Biochemist: Which surface of this bacterial YhcH/YjgK/YiaL family protein does our 69-residue minibinder cover?

Target: MIIDKIENANIYKNLGERIKQSFDYIVQTDLKNLAPGKYEIDGENIFALVSEYKTKQESEGKLEAHRKYIDIQYVISGEELMGYVPLGNQQILEPYKEENDIVFFKGDKSFTKVSAGMFAIFFPEDVHMPGILAGQKSSVKKLVIKCLFSGL

Starting binder: QIITLLEAAKRVMRAFGVDPDDADYFFRLISPNFAELIFELEDGSTVFAYIQRDKKEPNVFHVEIKIER

In silico complex, binder last:
């Protein structure tokens, strides 16, 4: 897991070409004017999902992980807590479904606040719970870039 | 006319008698064809809906609903 300000994105561009392209998209795109939906960056190798929501209670969240894609989650406006735990022996709540690239878990987690202008990178081994209120509900606009995790 | 996952979510809310223009809700795209929706009913119950676009029929949605008090 990586959490940082967008101003520091250059530090992480050497992690991979698709990660670099993702940060270039975040910096070069007028994100405040994007409608919710899907946007292709490089076909199925890199695409973006834009969502707008009010943050939820922790009891309303599920721990999740992905196998095919890396998540780069960028908060355009508002703030949320993101839960995190390394993938281990967690109880599977819902088994992996390839069509949506997601598996759900139960388990303990630690929270970090992610505010407007900040991002989180979640790799396949990073179990996470996004969208949780930080003290009180916030209206959030969020960009999630899915980068194909083809290490080799 | 292709219905968005957000419009499908709003139709789910309306089916429970909740106006999406007047109520708070949590809507998140999990994947291009799969979304999470959470909203509250007037009695304080919480509706959890997972909305999956059908692979063959783009205006058909499969909705898994759980209600908790």
């Amino acid at each position: 897991m990586i959490i940082d300000k967008i101003e520091n994105a250059n530090i992480y561009k050497n992690l991979g070409e698709r990660i670099k392209q993702s940060f270039d998209y975040i910096v070069q795109t007028d994100l405040k004017n994007l409608a919710p939906g899907k946007y292709e960056i490089d076909g199925e190798n890199i695409f973006a999902l834009v969502s707008e929501y009010k943050t939820k209670q922790e009891s309303e969240g599920k721990l999740e992980a992905h196998r095919k894609y890396i998540d780069i989650q960028y908060v355009i406006s508002g703030e949320e807590l993101m839960g995190y735990v390394p993938l281990g022996n967690q109880q599977i709540l819902e088994p992996y479904k390839e069509e949506n690239d997601i598996v759900f878990f139960k388990g303990d987690k630690s929270f970090t606040k992610v505010s407007a202008g900040m991002f989180a990178i979640f790799f396949p081994e990073d179990v996470h719970m996004p969208g949780i209120l930080a003290g009180q509900k916030s209206s959030v606009k969020k960009l999630v870039i899915k980068c194909l995790f083809s290490g080799l | 006319q292709i219905i968005t996952l957000l419009e499908a979510a709003k139709r789910v809310m309306r089916a429970f008698g909740v106006d999406p223009d007047d109520a708070d809700y949590f809507f998140r795209l999990i994947s291009p064809n799969f979304a999470e929706l959470i909203f509250e009913l007037e009695d304080g119950s919480t509706v959890f809906a997972y909305i999956q676009r059908d692979k063959k029929e783009p205006n058909v949605f499969h909705v898994e609903i759980k209600i908790e008090r």

Structural biologist: It covers several strands and nearby loops, with its own first strand lying along the target's Ser51 to Lys54. All structures and binding effects here are predictions and may be mistaken. Each design is compared with the reference, the best so far, initially the starting binder.

Biochemist: What do the binder mutations Phe26Met and Pro32Arg do?

Structural biologist: Computed binding goes down. In the first strand, Met26 loses the ring's contacts with target Thr55 and Gly131. In the following loop, Arg32 gains a salt bridge to target Glu44, but hydrogen bonds to target Glu99 and Asn100 disappear elsewhere, perhaps outweighing it.

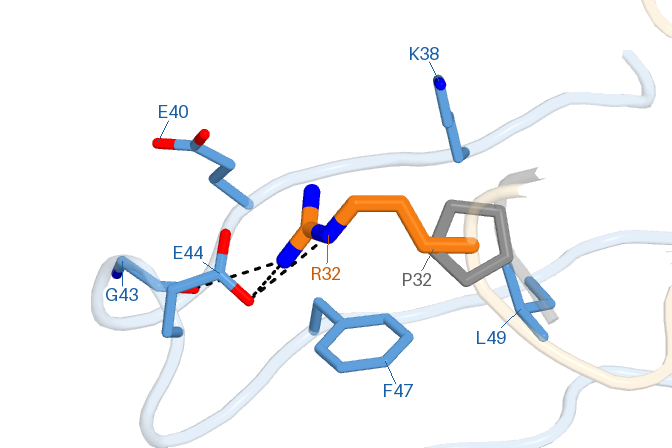
Pro32Arg near target Lys38, Glu44 and Phe47, with the old side chain gray, the new orange and the target blue. The close-ups each come from a single predicted structure, whose polar contacts are dashed; the text follows the consensus of the predictions, so the two can differ.

Biochemist: And Phe27Leu with Leu29Met, in the first strand?

Structural biologist: Computed binding goes up, making this the reference. Met29 keeps leucine's packing on target Gly37 and Leu49 and its backbone hydrogen bond to target Ser51, while position 27 still only grazes the surface. The gain may come from binder Leu6 reaching target Pro36 and binder Tyr25 pairing backbones with target Lys54.

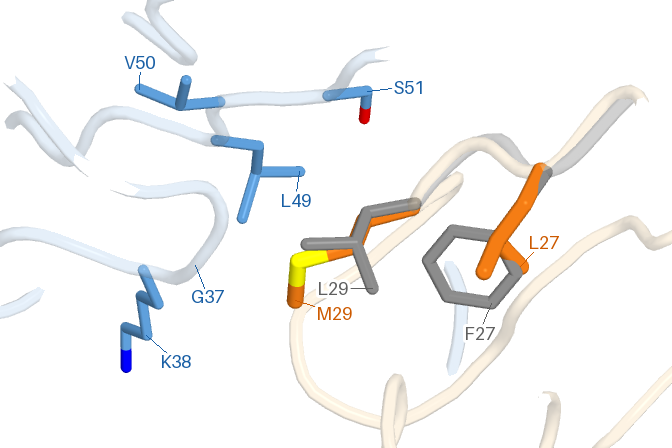
Leu29Met and Phe27Leu near target Gly37, Leu49 and Ser51.

Biochemist: What about Asp24Asn, Leu27Thr and Phe34Tyr?

Structural biologist: Computed binding goes down sharply. Loop residue 24 trades its salt bridge with target Lys54 for a hydrogen bond, and binder Leu6 and Arg28 lose packing. In the second strand, Tyr34 still rests on target Asn100. No single cause stands out.

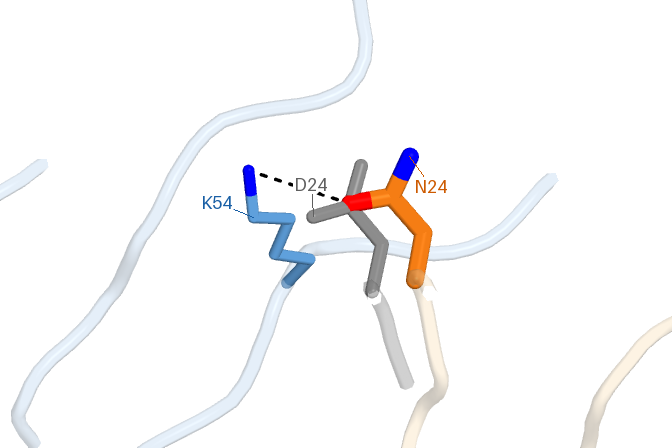
Asp24Asn beside target Lys54.

Biochemist: Phe26Glu with Pro32Ala?

Structural biologist: Computed binding goes up, and both mutations stay. Glu26 packs on target Tyr53 and Lys54 and hydrogen-bonds to the latter's backbone, which phenylalanine's side chain cannot do. Ala32 preserves proline's contacts. Binder Leu27 now meets target Pro36 and pairs backbones with target Glu52. Better strand pairing plausibly offsets losing binder Asp24's salt bridge.

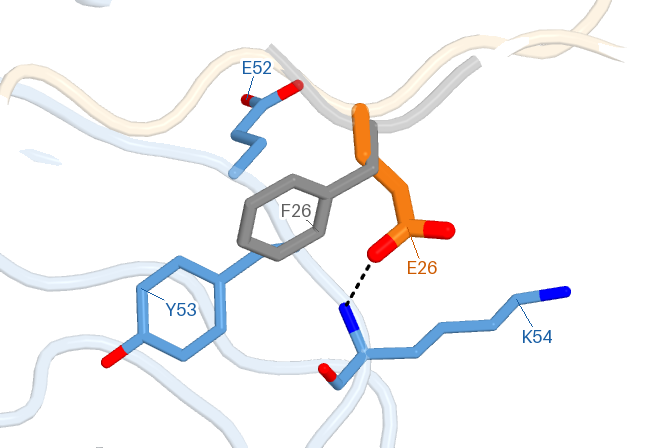
Phe26Glu by target Glu52, Tyr53 and Lys54, with the old binder overlaid on the new pose.

Biochemist: How do Leu6Gln and Leu27Ile fare?

Structural biologist: Computed binding is essentially level, so the reference stands. Ile27, similarly hydrophobic, keeps leucine's contacts. In the helix, Gln6 settles on target Gly37 without evident benefit.

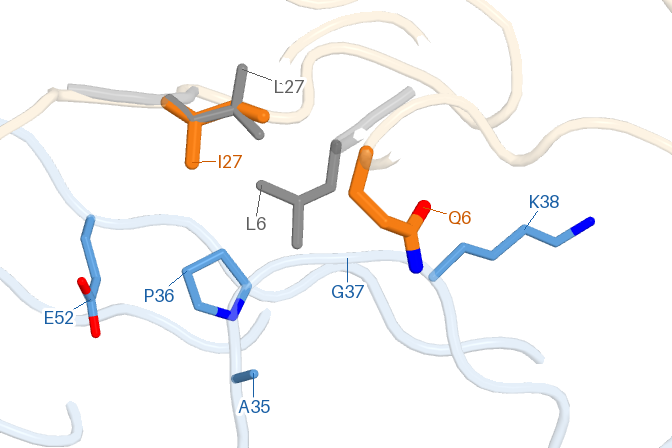
Leu27Ile and Leu6Gln near target Pro36, Gly37 and Glu52.

Biochemist: Suppose we combine Glu26Tyr, Leu27Phe and Ala32Ser.

Structural biologist: Computed binding goes down a long way. The binder shifts, Tyr26 gives up the hydrogen bond to target Lys54, and Phe27 loses target Pro36 and Glu52. Ser32 hydrogen-bonds to target Lys38 but leaves target Phe47. The rings may disfavor close strand pairing.

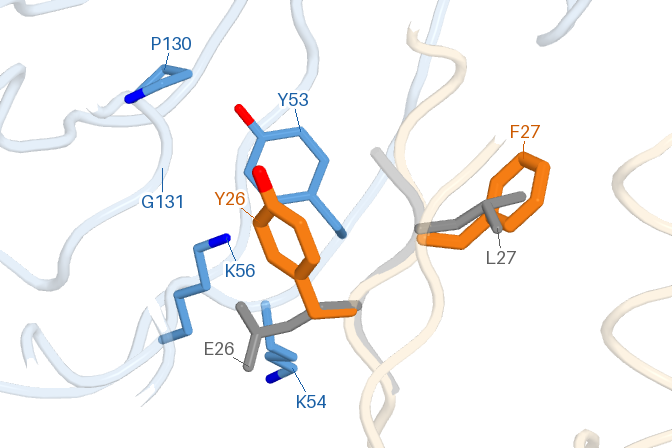
Glu26Tyr and Leu27Phe near target Tyr53, Lys56 and Gly131, with the old binder overlaid on the new pose.

Biochemist: Leu27Lys and Arg28Leu?

Structural biologist: There is a large drop in computed binding. Leu28 takes over Leu27's contacts with target Pro36 and Glu52, while Lys27 lands where Arg28 was, on target Tyr53 and near the like-charged target Lys56. The strand apparently slips by one residue, keeping leucine against proline, and binder Met29 loses target Gly37.

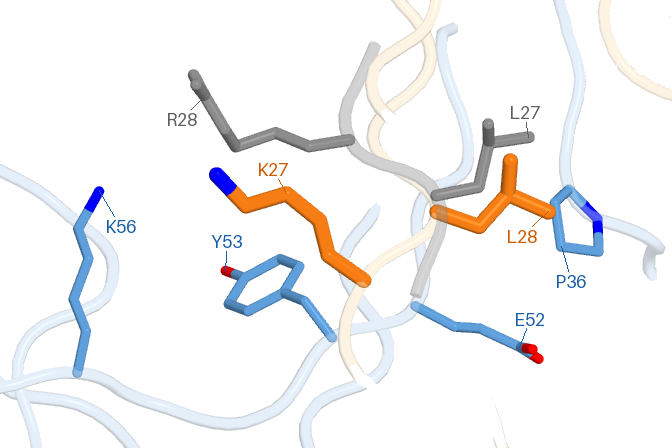
Arg28Leu and Leu27Lys near target Pro36, Tyr53 and Lys56, with the old binder overlaid on the new pose.

Biochemist: What happens with Leu27Asn, Arg28Trp and Phe34Ser?

Structural biologist: Computed binding goes down steeply, and the binder cannot be placed reliably. Removing hydrophobic side chains from target Pro36 and Asn100 could contribute, as could tryptophan's bulk beside target Tyr53.

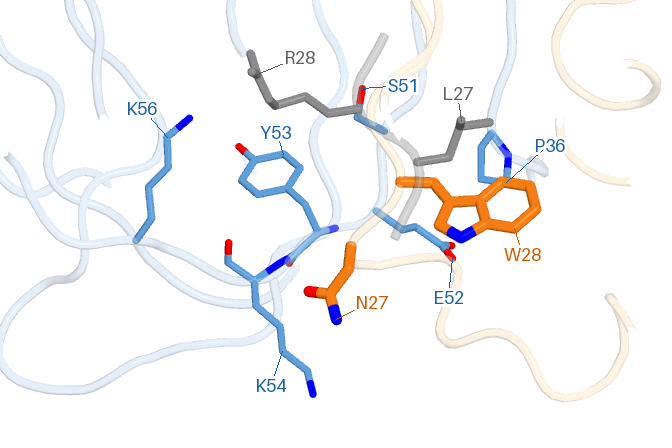
Arg28Trp and Leu27Asn, overlaid on the reference pose, near target Pro36 and Tyr53.

Biochemist: And Leu6Pro, Phe16Leu and Arg28Asp?

Structural biologist: Computed binding goes up, and all three enter the reference. Asp28 still packs on target Tyr53, adds a hydrogen bond to target Ser51 and removes a positive charge near target Lys56. That seems the likeliest explanation, though Pro6 also packs on target Gly37. Helix position 16 makes no consistent contact before or after.

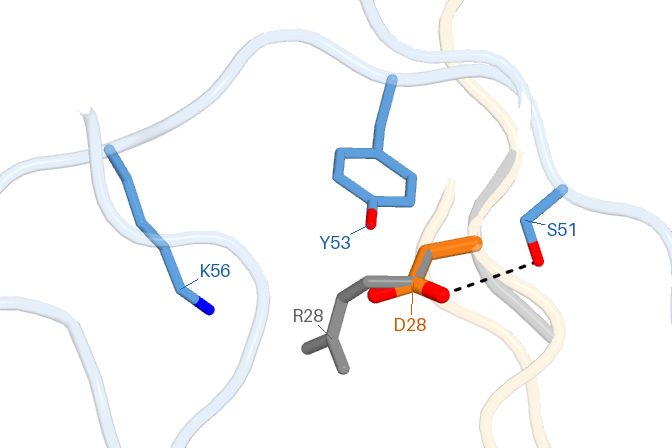
Arg28Asp near target Ser51, Tyr53 and Lys56.

Biochemist: Met29Ser with Ser31Gln, along the first strand?

Structural biologist: Computed binding goes down heavily, leaving no dependable pose. Serine is probably too small to cover target Gly37 and Leu49 as methionine does, and glutamine may not reproduce Ser31's hydrogen bond to target Asn100.

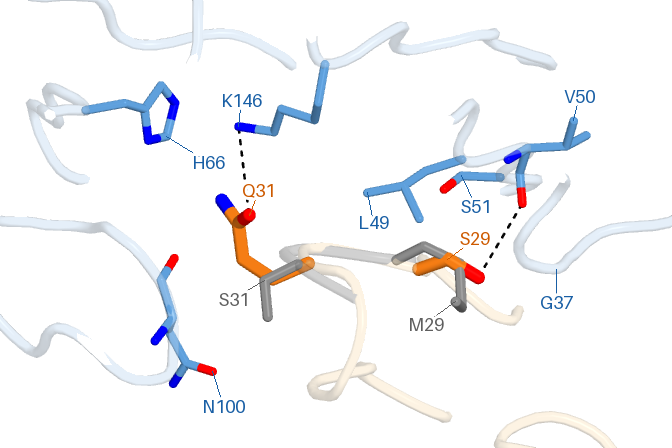
Met29Ser and Ser31Gln near target Gly37, Leu49 and Asn100.

Biochemist: What of Glu26Tyr and Gln52Met?

Structural biologist: Computed binding goes down by a wide margin. Tyr26 again reaches target Lys56 and Gly131 as the binder shifts, and the hydrogen bonds to the target from binder positions 26, 27 and 28 vanish. In the third strand, Met52 cannot replace glutamine's hydrogen bond to target Asn100.

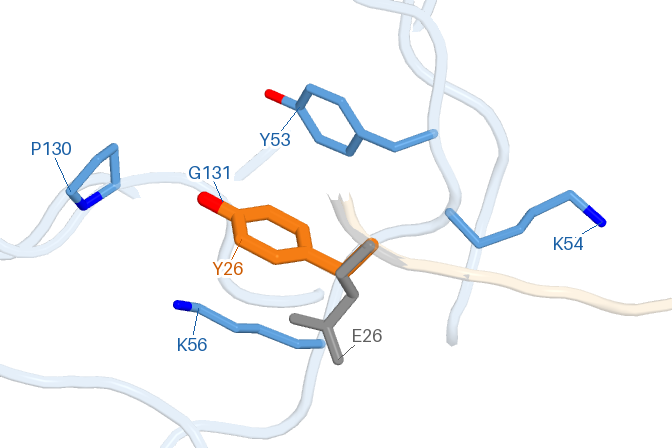
Glu26Tyr near target Tyr53, Lys56 and Gly131, with the old binder overlaid on the new pose.

Biochemist: Glu26Leu, Leu27Val and Ile30Tyr?

Structural biologist: Together they send computed binding far down. Leu26 retains packing but loses the hydrogen bond to target Lys54. Val27 keeps its backbone pairing but seems too short to reach target Pro36. First-strand position 30 only brushes the target either way.

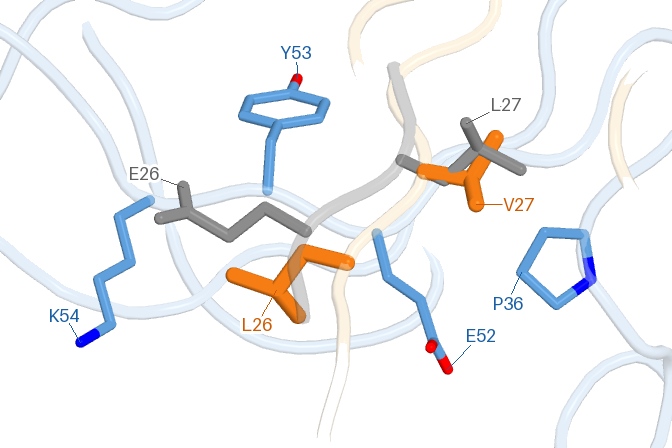
Glu26Leu and Leu27Val near target Pro36, Glu52 and Lys54.

Biochemist: How about Glu26Arg, Asp28Glu and Asn33Ile?

Structural biologist: Computed binding goes down substantially. Arg26 hydrogen-bonds to target Ser139 instead of Lys54. The longer Glu28 touches target Ser51 without bonding to it, and loop residue Ile33 loses asparagine's hydrogen bond to the backbone of target Glu99. Keeping the charge at 28 does not preserve its bonding geometry here.

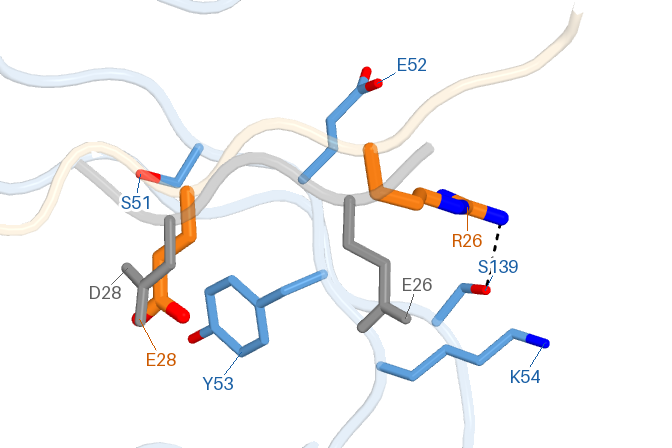
Glu26Arg and Asp28Glu near target Ser51, Lys54 and Ser139.

Biochemist: Glu26Pro with Phe34Pro?

Structural biologist: Computed binding goes down severely, with no trustworthy placement. Proline lacks a backbone NH and often distorts strands, so the contacts with target Lys54 and Asn100 may both suffer.

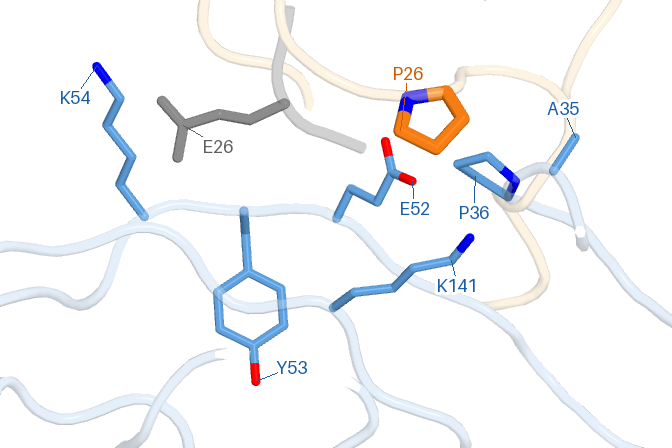
Glu26Pro, overlaid on the reference pose, near target Tyr53 and Lys54.

Biochemist: And Glu26Leu, Leu27Ala and Met29Lys?

Structural biologist: Again computed binding goes far down, and the pose is uncertain. Leucine lacks glutamate's hydrogen-bonding group, alanine offers target Pro36 little surface, and lysine would bring charge toward target Leu49.

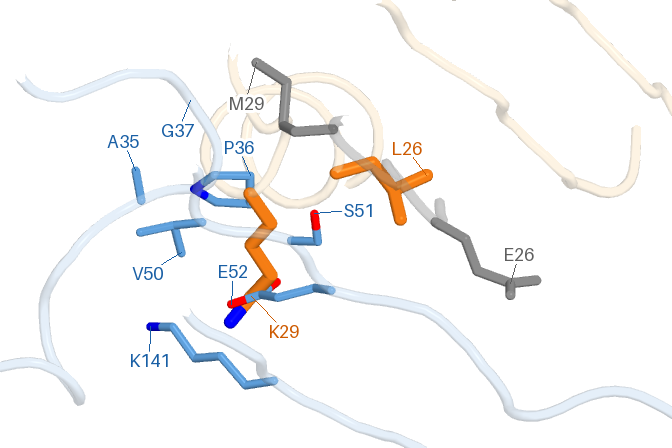
Met29Lys and Glu26Leu, overlaid on the reference pose, near target Gly37, Ser51 and Glu52.

Biochemist: What does Leu27Lys do with Gln52Asn?

Structural biologist: Computed binding goes down markedly, and no convincing complex emerges. Lysine presumably suits target Pro36 less well than leucine, while the shorter Asn52 may fall short of target Asn100.

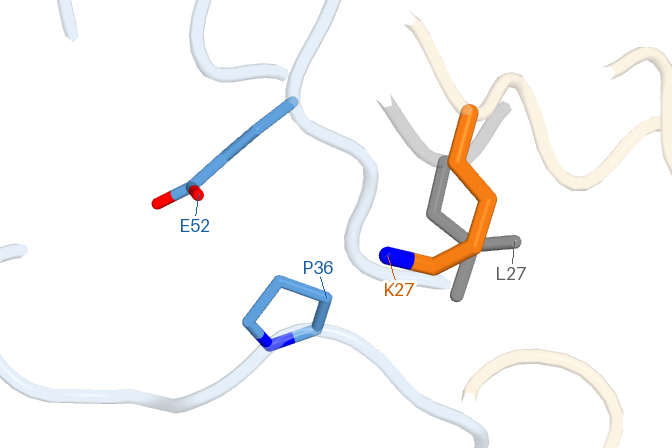
Leu27Lys near target Pro36 and Glu52.

Biochemist: Asp28Tyr, Met29Asn and Gln52Ala?

Structural biologist: The fall in computed binding is large, with the pose unresolved. These mutations remove the side chains that bond to target Ser51 and Asn100 and put a polar group by target Leu49. Any could be responsible.

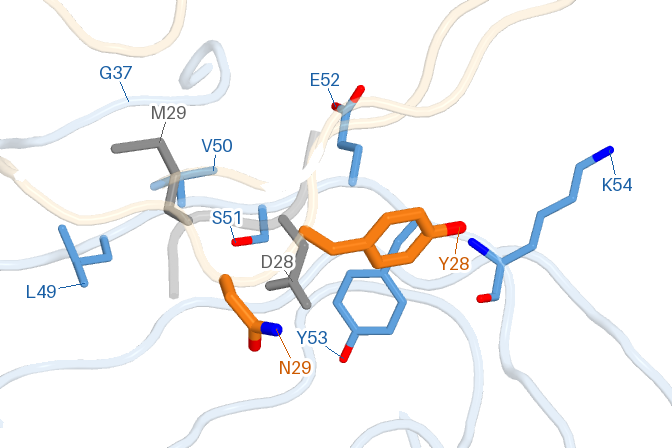
Met29Asn and Asp28Tyr, overlaid on the reference pose, near target Leu49, Ser51 and Tyr53.

Biochemist: Leu27Tyr with Met29Arg?

Structural biologist: Computed binding goes down greatly, without a credible pose. A bulky ring by target Pro36 and a charge by target Leu49 probably fit these nonpolar spots poorly.

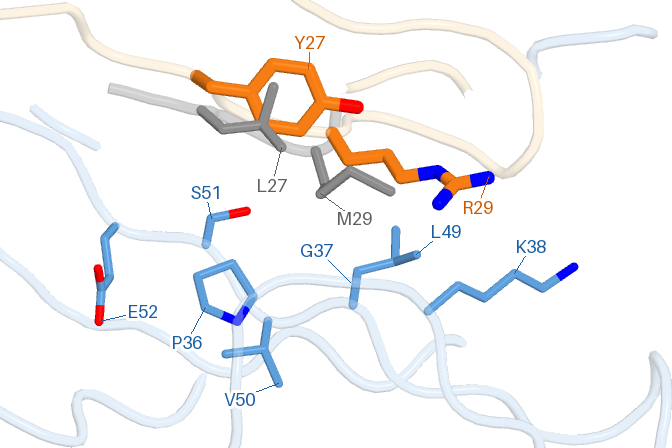
Met29Arg and Leu27Tyr near target Pro36, Gly37 and Leu49.

Biochemist: Which design is best overall?

Structural biologist: The one combining Leu6Pro, Phe16Leu, Phe26Glu, Phe27Leu, Arg28Asp, Leu29Met and Pro32Ala. Its computed binding is far above the start's, with a confidently predicted interface.

Final binder: QIITLPEAAKRVMRALGVDPDDADYELDMISANFAELIFELEDGSTVFAYIQRDKKEPNVFHVEIKIER

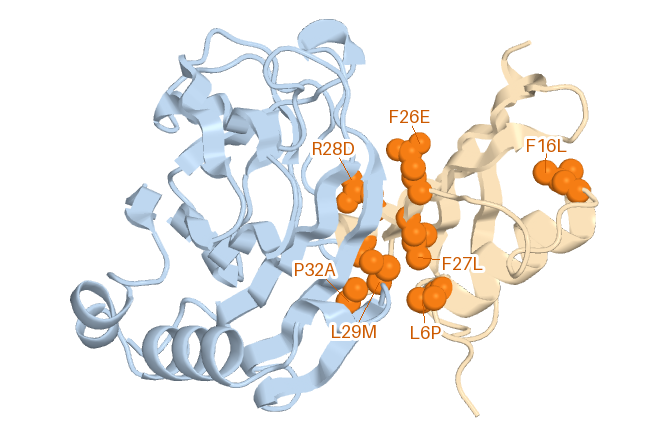
The final complex, target pale blue and binder pale orange, with side chains that differ from the start as orange spheres.

Biochemist: So what does this target want from a binder?

Structural biologist: The predictions favor a strand bonded through its backbone to target Ser51 and Glu52, with alternating polar and hydrophobic side chains. Binder Glu26 bonds to the backbone of target Lys54, and the short, acidic Asp28 to target Ser51. Leucine or isoleucine at 27 covers target Pro36, and methionine at 29 covers target Gly37 and Leu49.

Further along, a small binder Ala32 suffices against target Lys38 and Phe47. Binder Ser31, Asn33 and Gln52 supply hydrogen bonds to the target's Glu99–Asn100 loop, where binder Phe34 also packs.

The predictions disfavor replacing Glu26, putting aromatic, polar or smaller residues at 27, placing polar or charged ones at 29, and adding prolines to these strands. Since mutations always come in groups, each single-position preference remains an inference.